# Mutating a minibinder against 1,4-dihydroxy-2-naphthoyl-CoA hydrolase

The target is 1,4-dihydroxy-2-naphthoyl-CoA hydrolase.

Target sequence: MTQKDYTLAATIRVRYSETDQMGVVYYANYLDWFEVARTELCRLSGIPYSKWEEDGLILPVVETHCRYKHPARYDDQIQLWCRITDVKIYSVTFEYRLLRASDYKLIAEGWTKHGCTNCEGRLYKKEHPFYNWLMSQEQSEPSGE

Starting binder: MEKEYPFSISQSRGLDENGKPTTPTIRVEIDFDQLNKLVQEENPELKPFTPKEQEELLNLLKSGNKSYKEMLDKAIEILKKQ

The two are predicted to dock like this:
Amino acid sequence: MTQKDYTLAATIRVRYSETDQMGVVYYANYLDWFEVARTELCRLSGIPYSKWEEDGLILPVVETHCRYKHPARYDDQIQLWCRITDVKIYSVTFEYRLLRASDYKLIAEGWTKHGCTNCEGRLYKKEHPFYNWLMSQEQSEPSGE
Amino acid sequence: MEKEYPFSISQSRGLDENGKPTTPTIRVEIDFDQLNKLVQEENPELKPFTPKEQEELLNLLKSGNKSYKEMLDKAIEILKKQ
């Protein structure tokens, strides 16, 4: 599997608080890692997500999907790969691939879909301040290159 | 020789009148053919999940945060009640 269209947004190390008594990561922590990935992707672009909210774009999560491929365990290093897809005025999707750093095994993949709202919680009906930037970052799935 | 996970979890929610996310609907999808094979590799005496047992596992996974090991342990536990 190619990583061409994904950005390595962060690498994290699994903590005990993220695992059960046997050192295996709980499902919900993968979703927290998705959040780390997308907020770090924003930061790498030069503008952290907190500044997006100050500038009038709020991205509530309306849909989350996670496919669990392999377990992660205490003290694993996990690469958090992220890309932006499916950009619309009223929504944006982030896609994720989480790889175990030691062997590059895919431990999880998925996506989050976000509404694009103003500070009053209303969906944008026309271009918001970050729309053109998001469009410039949008990735599509490569077809068999 | 690690096998791939046979399941996924999705959450879906709308936005209310004030733009705040509503309570999520949780959907769990399990490839029971693959899960049966996984379980039977280490527990060859266990029979495949019946539809009732499939429903029991799906409901259990919707009800709380689980690890991979906890899910497999619960799957085996359900089958051993046969």

Every structure and every effect on binding described here comes from a computer prediction of the interface, and none has been measured.

## Tyrosine in place of Glu2

Q: Binder Glu2, in the N-terminal loop, forms a salt bridge with target Arg100. What does tyrosine do here?

A: Predicted affinity decreases, so the starting design remains the incumbent, the best design so far. The candidate cannot be placed reliably on the target, perhaps because a neutral ring cannot replace the charge pairing.

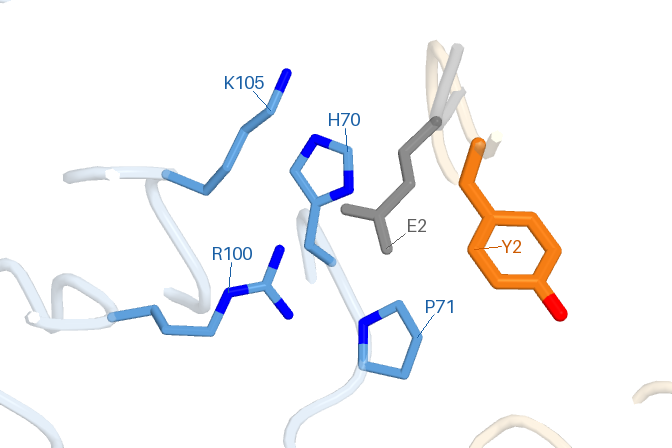
Tyrosine (orange) in place of binder Glu2 (gray), with target His70, Pro71, Arg100 and Lys105 in blue. Only one of the repeated predictions is pictured each time, with dashes for its possible hydrogen bonds; the text goes by what most predictions agree on, which may be fewer bonds.

## Aspartate in place of Arg13

Q: Arg13, on the binder's first strand, lies against target Val62 and hydrogen-bonds to it backbone to backbone. How does aspartate fare?

A: It underperforms in silico, and its binding position is uncertain. A short, charged side chain that is ill suited to strands may weaken both the pairing and the cover over the valine.

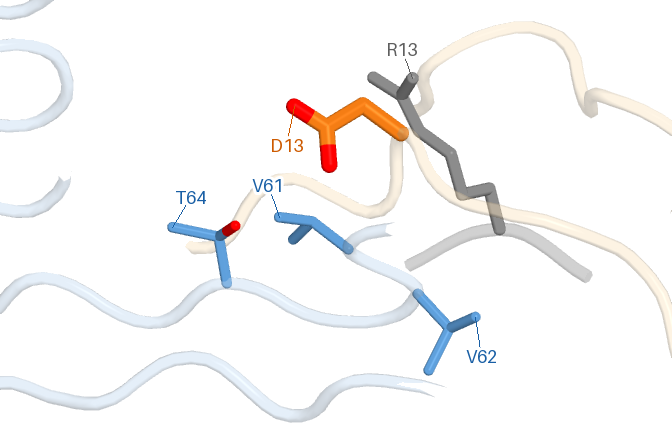
Aspartate in place of binder Arg13, overlaid on the incumbent's pose beside target Val61, Val62 and Thr64.

## Methionine in place of Asn65

Q: Binder loop residue Asn65 touches target Tyr26 and Ala28 and hydrogen-bonds to the target backbone at Tyr27 and Ala28. What follows from methionine?

A: The mutation is predicted to impair binding. No dependable complex emerges, plausibly because methionine lacks the amide that makes those hydrogen bonds.

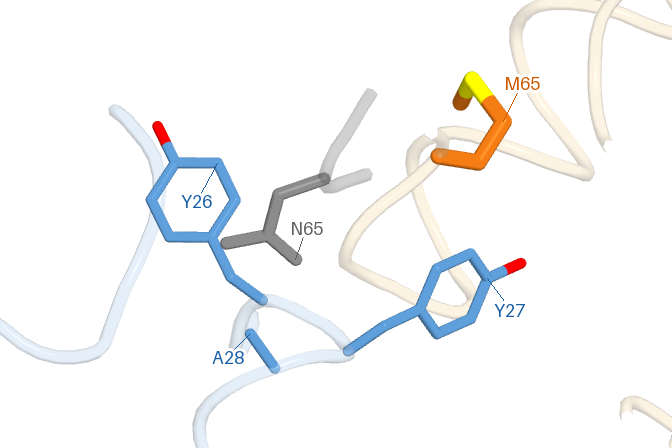
Methionine in place of binder Asn65, overlaid on the incumbent's pose beside target Tyr26, Tyr27 and Ala28.

## Glutamate in place of Lys66

Q: In the same binder loop, Lys66 rests against target Tyr27 and shares a backbone hydrogen bond with it. What if glutamate reverses the charge?

A: This candidate is predicted to bind worse. Its contacts are unresolved, but a carboxylate may be a poorer neighbor for an aromatic ring than lysine's long, positively tipped chain.

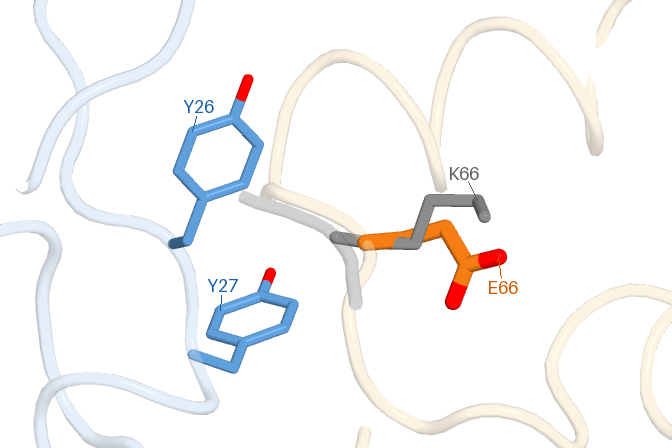
Glutamate in place of binder Lys66, with target Tyr26 and Tyr27.

## Leucine in place of Ser8

Q: Ser8, on the binder's first strand, contacts target Arg67. How does leucine compare?

A: Leucine underperforms in silico and leaves the binder's placement in doubt. A larger, oily side chain may sit badly beside the charged arginine.

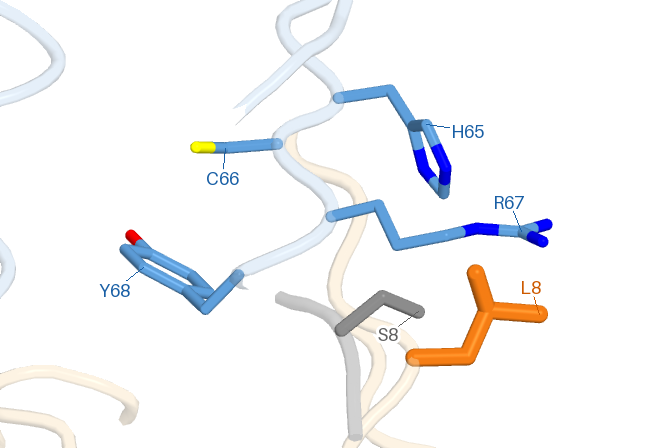
Leucine in place of binder Ser8, overlaid on the incumbent's pose beside target His65, Cys66, Arg67 and Tyr68.

## Glycine in place of Ile9

Q: Binder strand residue Ile9 nestles against target Tyr27 and Tyr68 while its backbone pairs with target Cys66. What happens with glycine?

A: Predicted affinity decreases sharply, and the modelled complex is unreliable. Glycine removes the hydrophobic side chain and probably loosens the strand as well, since its backbone is so flexible.

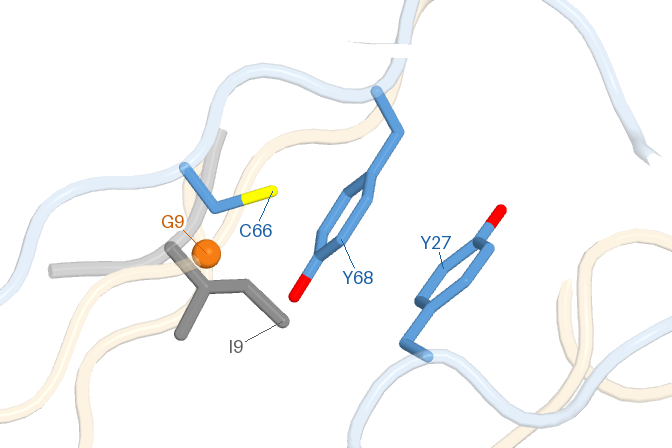
Glycine in place of binder Ile9, with target Tyr27, Cys66 and Tyr68.

## Glycine in place of Arg13

Q: Binder Arg13 meets target Val62 through both packing and backbone pairing. What does glycine do at this strand position?

A: It is predicted to impair binding, with no clear docking arrangement. Aspartate and glycine both fall short, which suggests that the position benefits from a long side chain comfortable in a strand.

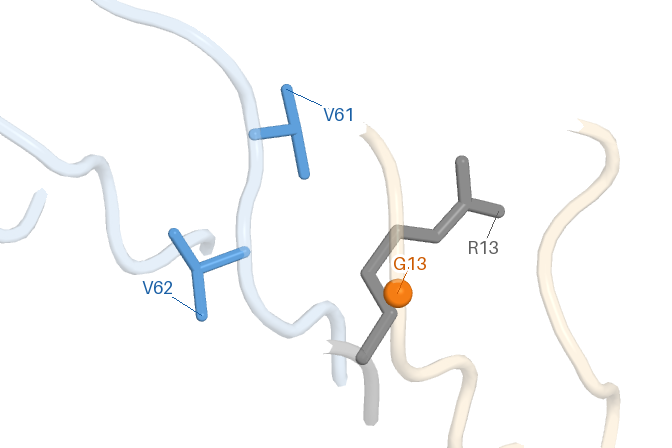
Glycine in place of binder Arg13, with target Val61 and Val62.

## Methionine in place of Phe7

Q: Phe7, on the binder's first strand, engages target Tyr68 only through a backbone hydrogen bond. How does methionine fare?

A: Predicted affinity increases, and this candidate becomes the incumbent. Met7 keeps the bond and also settles against target Tyr27 and Tyr68. Its flexible chain probably fits these rings in a way that rigid phenylalanine cannot.

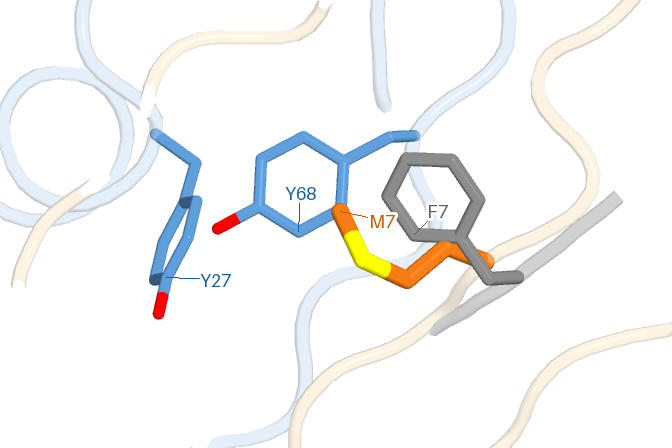
Methionine in place of binder Phe7, with target Tyr27 and Tyr68.

## Lysine in place of Ser8

Q: With Met7 carried forward, binder Ser8 still touches target Arg67. What does lysine do here?

A: The candidate is predicted to bind far worse and has no trustworthy placement. Both larger replacements for serine underperform, so size may matter, and lysine may add repulsion from the arginine.

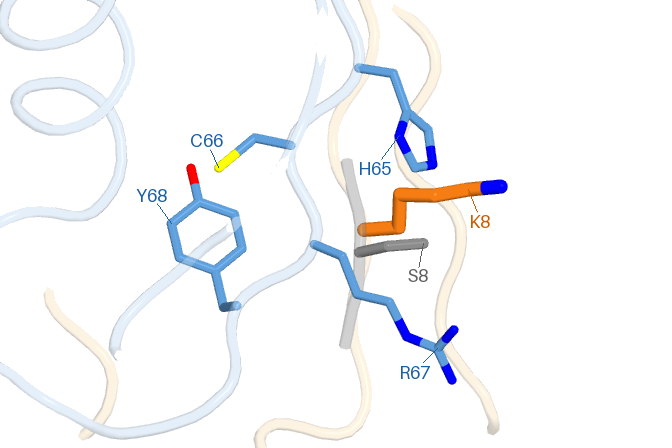
Lysine in place of binder Ser8, with target His65, Cys66, Arg67 and Tyr68.

## Phenylalanine in place of Lys66

Q: In the incumbent, binder loop residue Lys66 makes only its backbone hydrogen bond to target Tyr27. What follows from phenylalanine?

A: It outperforms the incumbent in silico and is carried forward with Met7. Phe66 retains the bond and leans on target Tyr27, while binder Glu2 gains contact with target His70. Taken with the glutamate result, this suggests that the tyrosine prefers a nonpolar neighbor to an acidic one.

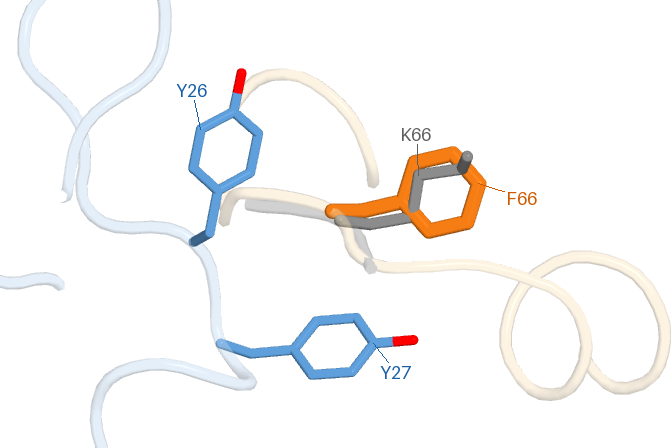
Phenylalanine in place of binder Lys66, with target Tyr26 and Tyr27.

## Tyrosine in place of Ser10

Q: Binder strand residue Ser10 hydrogen-bonds to target His65. How does tyrosine compare?

A: Predicted affinity decreases. Tyr10 still bonds to the histidine and now also presses against it, but binder Glu2 and Ser8 lose their contacts with target His70 and Arg67, respectively. The ring may shift the strand, though the contacts alone do not settle the cause.

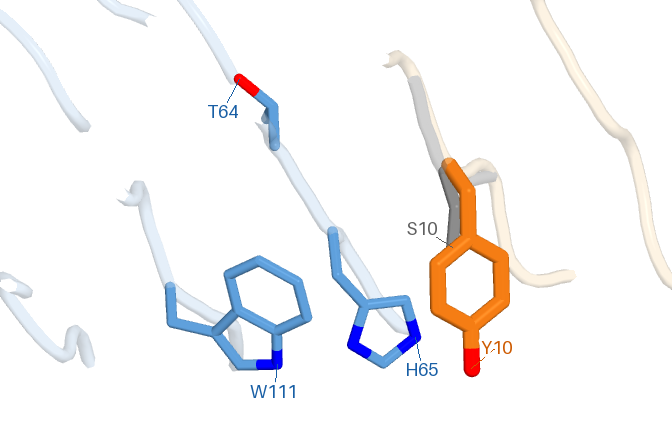
Tyrosine in place of binder Ser10, with target Thr64, His65 and Trp111.

## Lysine in place of Pro21

Q: Pro21, in a binder loop, just grazes target Pro60 and Val61. What happens with lysine?

A: The mutation is predicted to impair binding severely. Lys21 does reach target Pro60, but binder Arg13 no longer rests on target Val62, and binder Glu2 leaves target His70. Proline's rigidity may hold the loop in a shape that supports neighboring contacts.

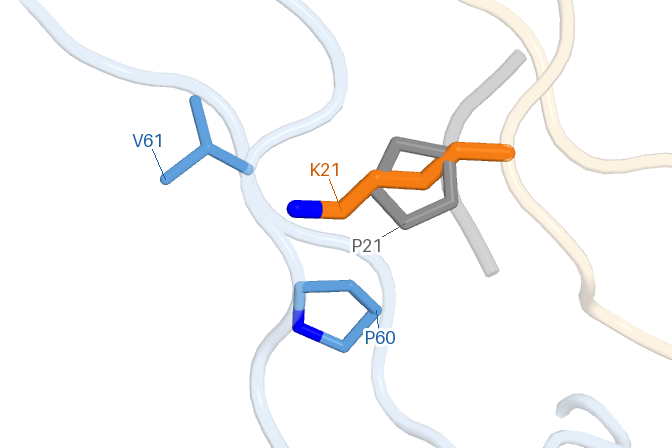
Lysine in place of binder Pro21, with target Pro60 and Val61.

## Alanine in place of Leu15

Q: Binder loop residue Leu15 sits against target Pro60 and Val62. What does alanine do here?

A: It underperforms in silico by a wide margin. Ala15 makes no consistent contact with the target, and binder Glu2 again loses target His70. A methyl group is probably too short to cover this hydrophobic patch.

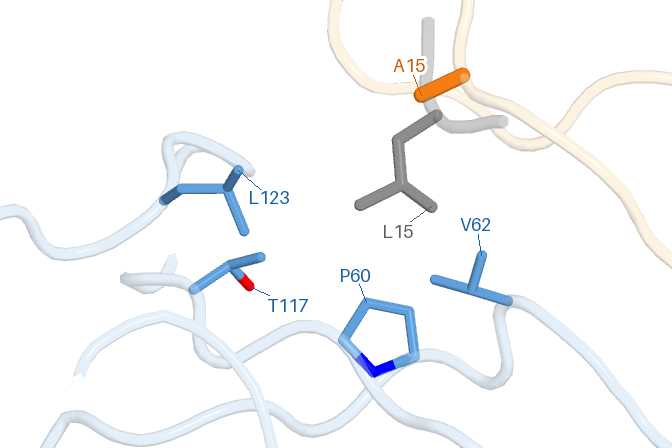
Alanine in place of binder Leu15, with target Pro60, Val62, Thr117 and Leu123.

## Aspartate in place of Tyr5

Q: Tyr5, in the binder's N-terminal loop, lies along target Tyr68, Lys69, His70 and Pro71 and pairs with that lysine's backbone. How does aspartate fare?

A: This candidate is predicted to bind better and becomes the incumbent. Asp5 keeps the backbone bond, touches target Tyr27, Tyr68 and Lys69, and adds a hydrogen bond to Tyr27. That new bond may outweigh the lost ring contacts and the packing lost elsewhere, between binder Glu2, Ser8 and Ile9 and target His70, Arg67 and Tyr27, respectively.

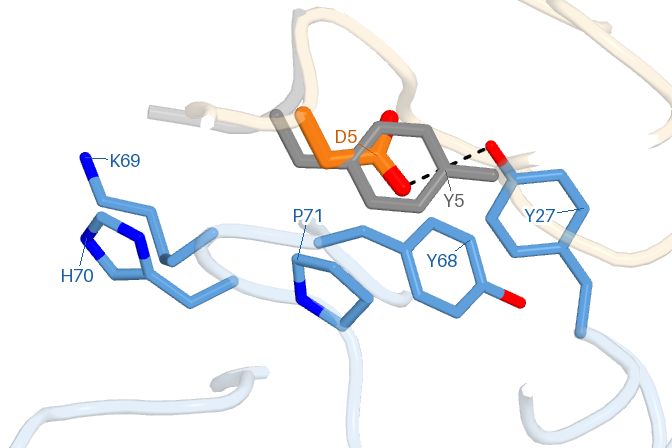
Aspartate in place of binder Tyr5, with target Tyr27, Tyr68, Lys69, His70 and Pro71.

## Asparagine in place of Asp5

Q: Binder Asp5 now contacts target Tyr27, Tyr68 and Lys69, hydrogen-bonding to Tyr27 and to the lysine's backbone. What follows from asparagine, its neutral counterpart?

A: Predicted affinity decreases steeply, and the binding arrangement becomes uncertain. Since the two residues are similar in shape, the charge probably matters, perhaps by making a better hydrogen-bond acceptor or by complementing target Lys69.

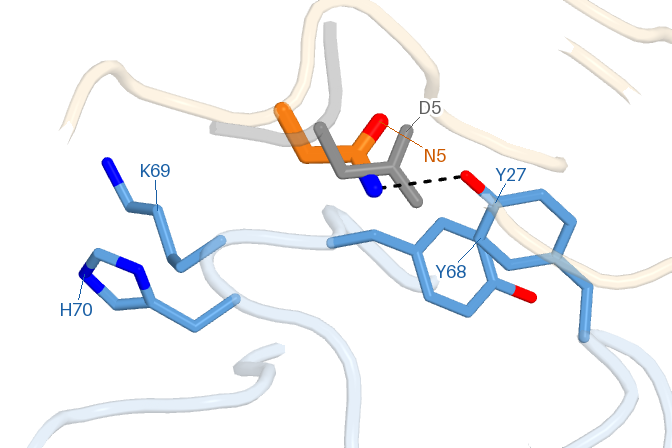
Asparagine in place of binder Asp5, with target Tyr27, Tyr68, Lys69 and His70.

## Arginine in place of Lys69

Q: The binder's own Lys69, on its third helix, touches target Val24. How does arginine compare?

A: Predicted affinity is essentially unchanged, and the incumbent stays. Arg69 makes the same contact, so either long, basic side chain seems to serve.

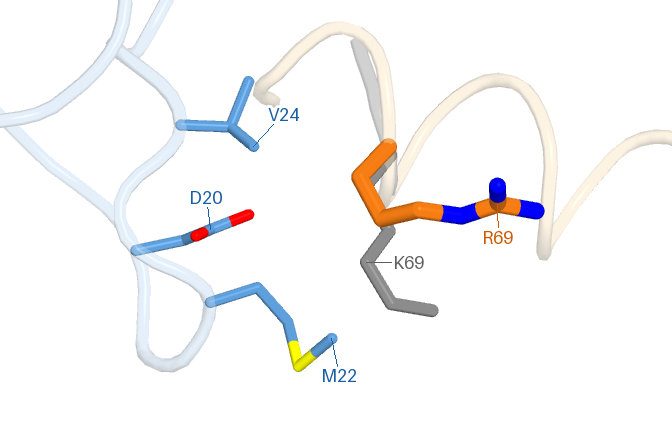
Arginine in place of binder Lys69, with target Asp20, Met22 and Val24.

## The final design

The best design has aspartate in place of Tyr5, methionine in place of Phe7 and phenylalanine in place of Lys66. It is predicted to bind far better than the starting design, and its interface is modelled with confidence.

Final binder: MEKEDPMSISQSRGLDENGKPTTPTIRVEIDFDQLNKLVQEENPELKPFTPKEQEELLNLLKSGNFSYKEMLDKAIEILKKQ

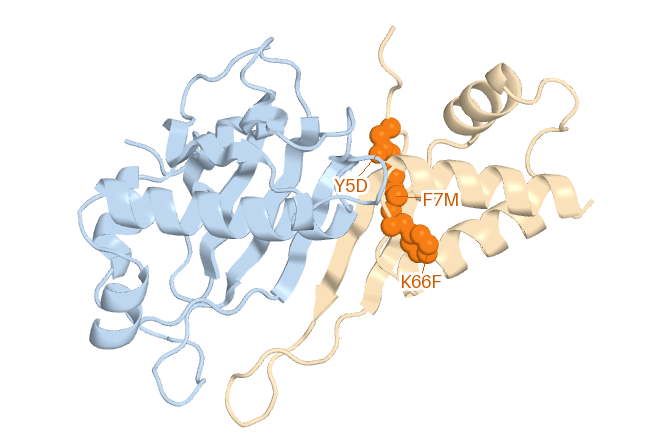
The final complex, with the target in pale blue, the binder in pale orange and binder Asp5, Met7 and Phe66 as orange spheres.

## What this target wants from a binder

The predictions favor a binder strand, with the loop before it, that pairs with the target backbone from Val62 to Lys69. Along it, they favor hydrophobic Met7 and Ile9 against target Tyr68, small serines at binder positions 8 and 10, and a long side chain such as Arg13 over target Val62. Beyond the strand, binder Leu15 covers target Pro60 and Val62, while binder Pro21 probably keeps its loop in shape.

Target Tyr27 meets all three retained mutations. Around it, the predictions favor a carboxylate at binder position 5, a flexible nonpolar chain at 7, an amide at 65 and an aromatic ring at 66. Phe66 shows only its backbone bond in the final complex, so the source of its advantage is uncertain. An acid at binder position 2 complements target Arg100 and Lys105.

The changes to avoid most, by these predictions, are stripping the side chain from binder Ile9, shortening Leu15, swapping Asp5 for its amide, and putting lysine at binder position 8 or 21. Smaller predicted penalties follow tyrosine at 2 or 10, leucine at 8, glycine or aspartate at 13, methionine at 65 and glutamate at 66.